The target, an invasion associated locus B family protein from Rhodobacterales (possibly one domain of it): MTQRTSRIAALALATTLLATPLAAQDATAEDAAPEGPAEVANNTLFGDWLVTCEAVTVARNVCRLVQEQKLRQGDALVARLIAFPVEDGGAVLLAQVPIGVYLPGGAVFRPEDDAEADQIEMVWQRCLGDVCEAAQALDAAALEALDASGAILFGYRADVNSNPIVTRVDMTYFKTGLDALRVPE

The starting design, a 67-residue minibinder: VRPYDFDNDDSDAEREFRESLARTTKTPAGRRRRLAFLQAQIAKMFPGPYYDEFEAAARELGEGLDL

The site centered on a largely nonpolar strand surface of the target (V108, L153, F154, V166) and a short helix (L103–G105), with charged R72, R110 and E121 around them. The binder laid its first helix across the strands, its second and third around the short helix, and its N-terminal loop near target R72. Every structure here, and every gain or loss in binding, was computed rather than measured. All mutations were in the binder.

The first candidate, F17L+Y50F+E53D, looked like a large step backward in the predictions. It had no reliable pose, leaving its contacts unknown. F17, in helix 1, had touched seven target residues, including V108, L153, F154 and V166, and leucine may have underfilled that patch. The lost hydroxyl and shortened acid in helix 3 could also have contributed.

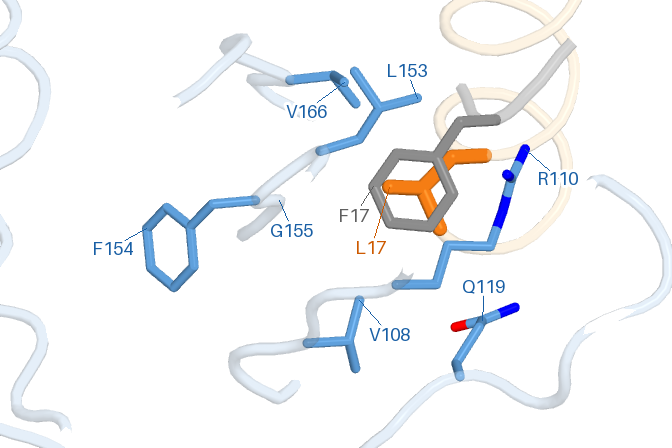
F17L near target V108, L153 and V166, with the old side chain gray, the new one orange and target residues blue. Each close-up shows one of several predicted models, with close polar atoms joined by dashes; only those that persist from model to model count as bonds in the text.

Predicted affinity for R2A+E14D+E16I fell sharply, and the binder could not be placed with confidence. R2 had only grazed the target, but in helix 1, E14 had rested on target V166 and E16 had formed a salt bridge with target R110. Isoleucine cannot pair with that charge, a plausible part of the cost.

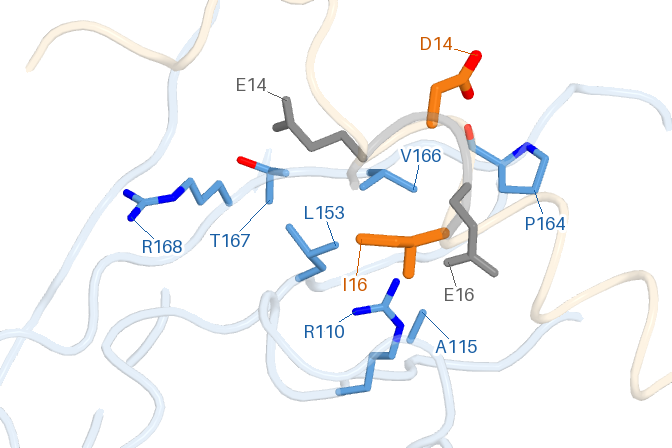
E16I and E14D, overlaid on the earlier pose, near target R110 and V166.

Computed affinity after N8P+L38I+E53Q: improved, making this the incumbent. I38 in helix 2 still touched target P104, the now neutral Q53 kept target Y102 and P104, and loop residue P8 had no lasting contact. Binder R34 gained a hydrogen bond to the P104 backbone, while F17 lost target F109. These small changes singled out no mutation.

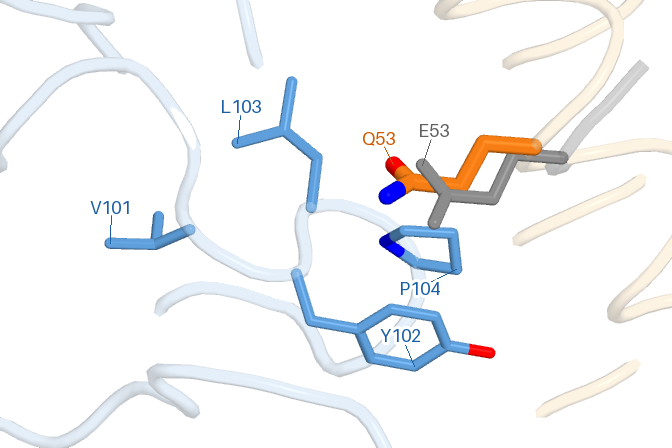
E53Q beside target Y102 and P104.

The D7Y+R34Q+Y50N mutant was predicted to be much weaker. Loop residue 7 traded a salt bridge with target R72 for contacts at N163 and P164. In helix 2, Q34 kept the bond to target P104 but lost the G105 bond and the E121 salt bridge. N50 only brushed target L103 and C127, where tyrosine had packed. Any of these losses could have mattered.

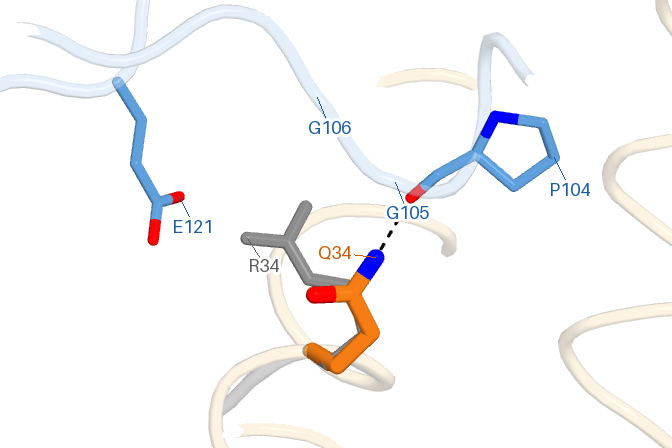
R34Q with target P104, G105 and E121.

Predicted affinity for A22L+R34I dropped steeply, with no dependable pose. Isoleucine could supply neither R34's charge for target E121 nor its hydrogen bonds to the target backbone. In helix 1, leucine may have crowded target P164, where the small A22 had fitted.

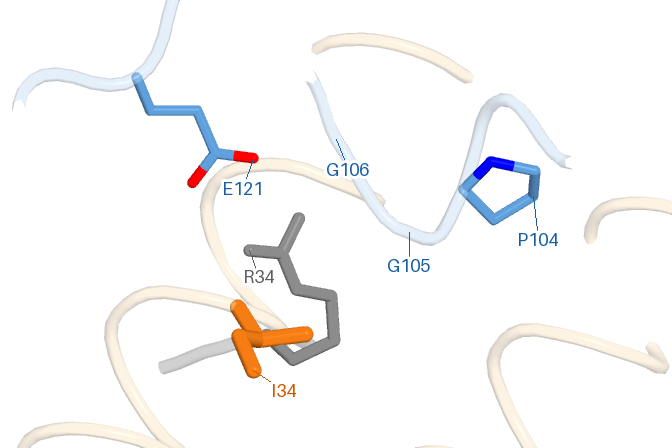
R34I, overlaid on the earlier pose, near target P104, G105 and E121.

Expected affinity after R2L+F17L+A22L: greatly reduced, and the pose was again uncertain. R2 had made no regular contact, so suspicion fell on the two helix 1 mutations, which removed the ring from the target's strands and added bulk against its P164.

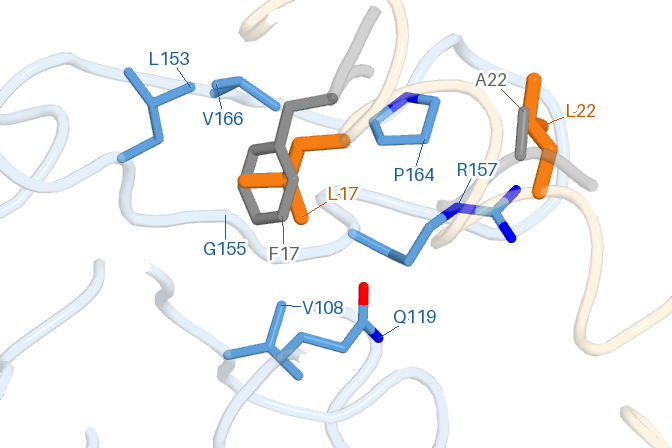
F17L and A22L near target V108, L153, P164 and V166.

P3Y+F6D+R34L came out as a step backward in the model. The N-terminal loop gained contacts, with Y3 against target K70, L71 and R72, but D6 gave up phenylalanine's nonpolar packing on target L71, V78 and I165. L34 touched target G105 without any of arginine's polar bonds. The new loop contacts apparently did not compensate.

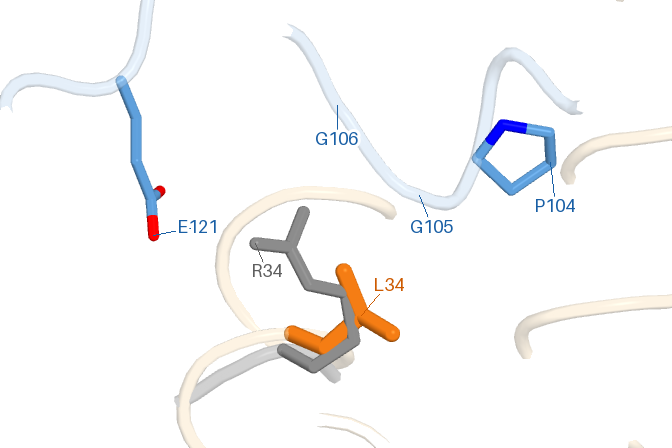
R34L beside target P104, G105 and E121.

Predicted affinity for D5L+F17Y+Y50E fell a long way, and no convincing pose emerged. The candidate removed a loop salt bridge to target R72, added a hydroxyl to the ring on the mostly nonpolar strand patch, and introduced a charge where Y50 had met target L103 and C127. Each was a possible cause.

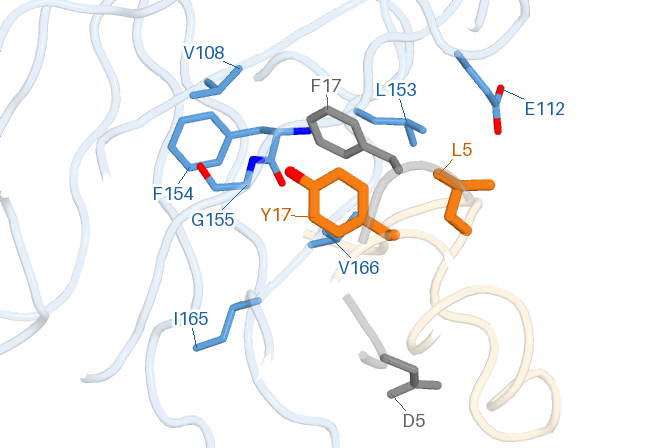
F17Y and D5L, overlaid on the earlier pose, with target V108, L153 and V166.

Modelled affinity after L21I+F46E: improved, and this became the incumbent. In helix 1, I21 kept leucine's packing on target V108, G155 and P164, though not its backbone hydrogen bond with R157. Binder F17 regained target F109. E46 sat in a loop with no persistent target contact, so the contacts left the gain largely unexplained.

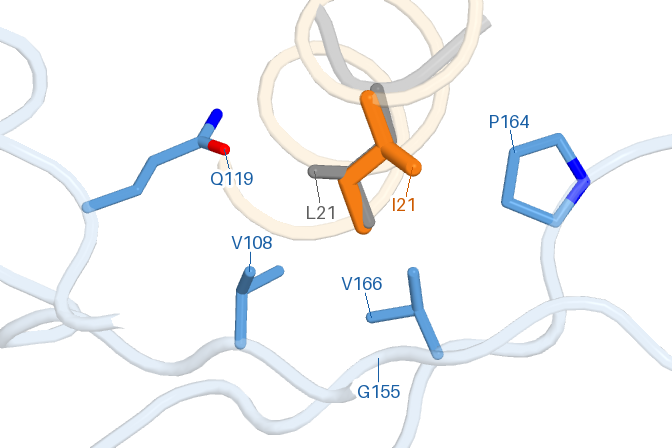
L21I against target V108, G155 and P164.

The R2L+F17W mutant looked like a major predicted setback. L2 stayed off the target. W17 still covered the strand patch, gaining target G155 and losing Q119, but binder S20 lost its hydrogen bond to Q119 and I21 lost G155. The larger ring may have displaced its neighbors.

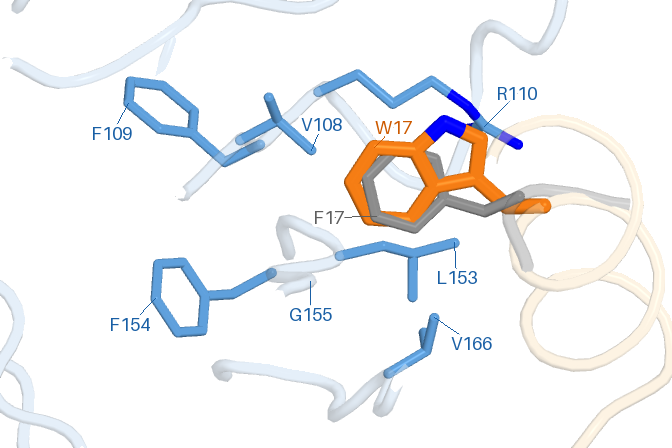
W17 in place of F17, among target V108, L153, G155 and V166.

Predicted affinity for V1M+F37A+Y50N rose, and it took over as incumbent with a shifted pose. M1 made no steady contact. A37 abandoned phenylalanine's packing on target E121 and W124, and binder I38 and Q41 lost target P104 and W124, respectively. N50 now hydrogen-bonded to the target's C127 backbone and touched R126 and L128, while helix 1 gained contacts with target R110, L153 and G105. Y50N had earlier appeared in a much weaker candidate, so its value probably depended on context, perhaps on room freed by F37A.

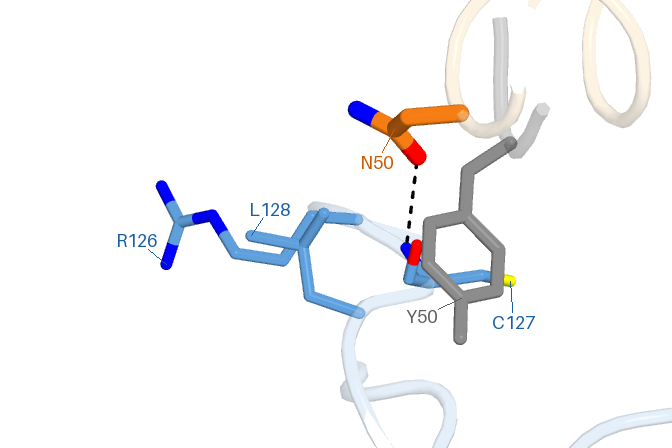
Y50N near target R126, C127 and L128, with the old binder overlaid on the new pose.

Computed affinity after R2L+N50F: reduced. L2 reached target P98, and F50 packed on target L103 and C127 but could not make asparagine's hydrogen bond. The pose moved again and helix 1 lost its three recent contacts, suggesting that a small polar residue at 50 had supported the incumbent's arrangement.

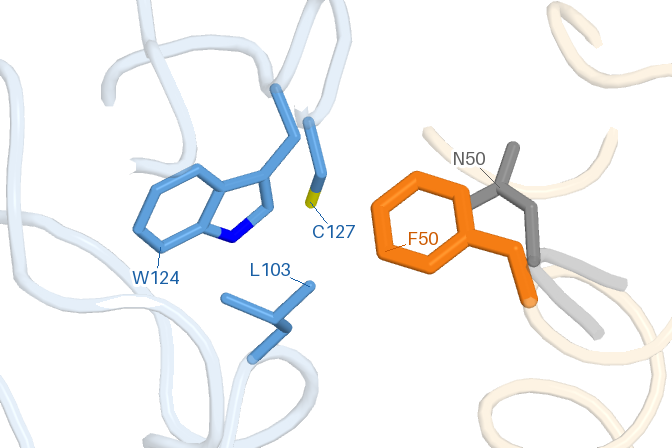
N50F near target L103, W124 and C127, with the old binder overlaid on the new pose.

F17N+A22T+L61I was a large step backward by prediction and yielded no trustworthy pose. Small, polar asparagine seemed a poor substitute for the ring on the target's strands. The other mutations added branching next to the backbone at two helical positions that had touched target prolines, A22 on P164 and L61 on P104.

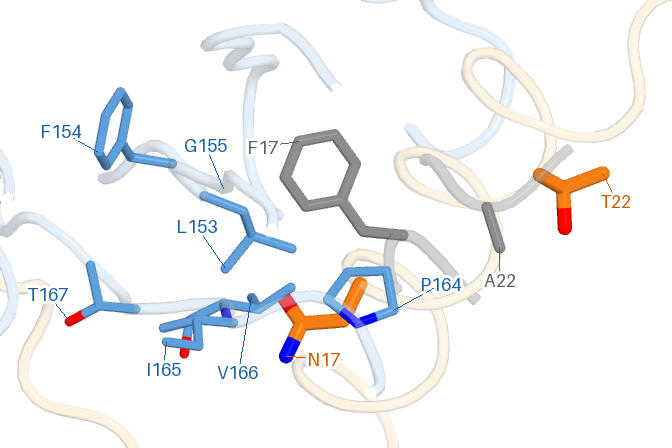
F17N and A22T, overlaid on the earlier pose, near target L153, P164 and V166.

Predicted affinity for F17V+R18M+Q41Y plunged, leaving the pose unresolved. Valine offered far less surface than phenylalanine, and methionine could not repeat R18's hydrogen bond to the target's P164 backbone. Tyrosine also added bulk in helix 2, where Q41 had met target V123.

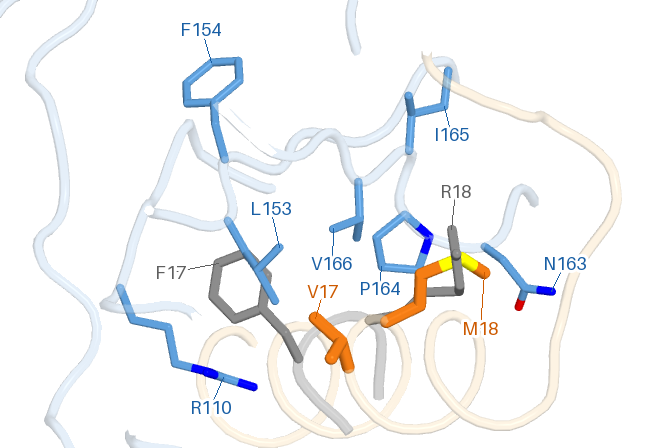
F17V and R18M near target L153, P164 and V166.

Expected affinity after E60L+L61Y: much reduced. In helix 3, L60 lost glutamate's hydrogen bond and packing with target Y102, while Y61 touched both Y102 and P104. Binder T25 and R34 gained contacts, but F17 lost target Q119 and N50 lost L128. The extra aromatic packing seemed a poor exchange for the polar bond.

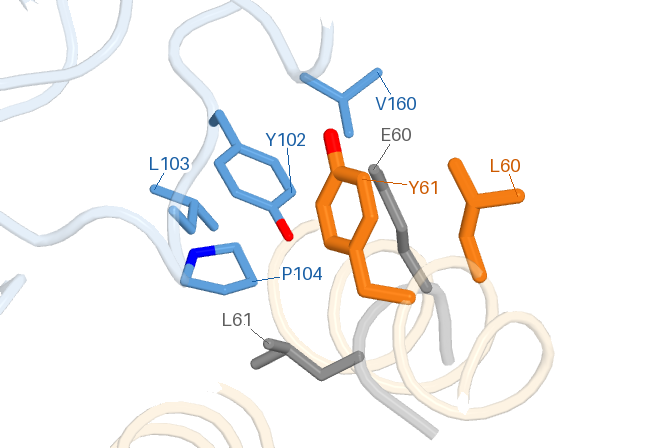
L61Y and E60L near target Y102 and P104, with the old binder overlaid on the new pose.

The A13I+L61K mutant looked far weaker in the model, with no well-defined pose. A13, in helix 1, had been close enough for its backbone to hydrogen-bond with target R110, an approach isoleucine might obstruct. Lysine put a charge where L61 had made nonpolar contact with target P104.

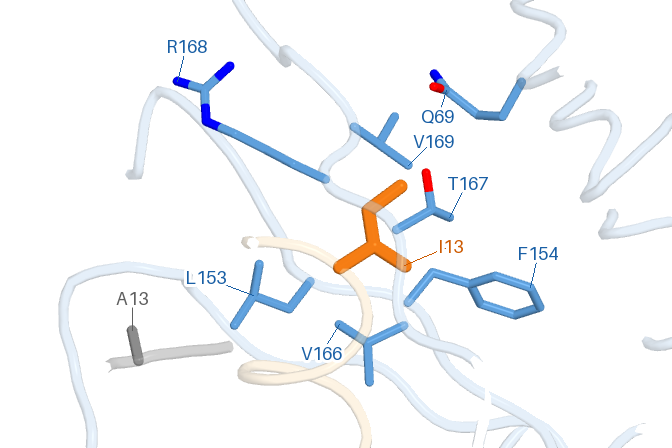
A13I, overlaid on the earlier pose, near target L153, V166 and R168.

The best design carried V1M+N8P+L21I+F37A+L38I+F46E+Y50N+E53Q. It was predicted to bind far better than the start, with a confidently modelled interface: MRPYDFDPDDSDAEREFRESIARTTKTPAGRRRRLAAIQAQIAKMEPGPNYDQFEAAARELGEGLDL

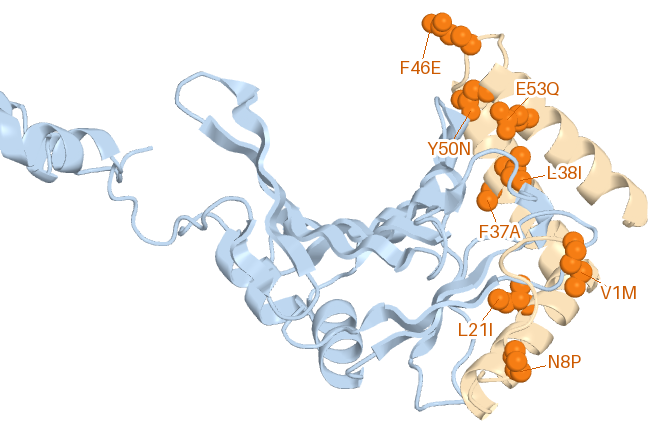
The final complex, target pale blue and binder pale orange, with side chains that differ from the start as orange spheres.

No mutation was tested alone, so these preferences were inferred from combinations. On the target's strands, the predictions favored phenylalanine at binder position 17, since every candidate with a smaller, larger or more polar replacement fared much worse. Beside it they favored aliphatic I21 on target V108 and P164, and small alanines at 13 and 22. Around that core they favored matched polar partners: binder E16 with target R110, R18 with the P164 backbone, D7 with R72, and especially R34 with E121 and the P104 and G105 backbone.

In helix 3, the favored design placed F54 on target L103 and W124, L61 on P104 and E60 against Y102, with N50 bonding to the C127 backbone in a pose that also had alanine at binder position 37. The predictions argued against replacing the charged anchors with nonpolar residues, enlarging the close-fitting alanines, or giving up the leucine on target P104.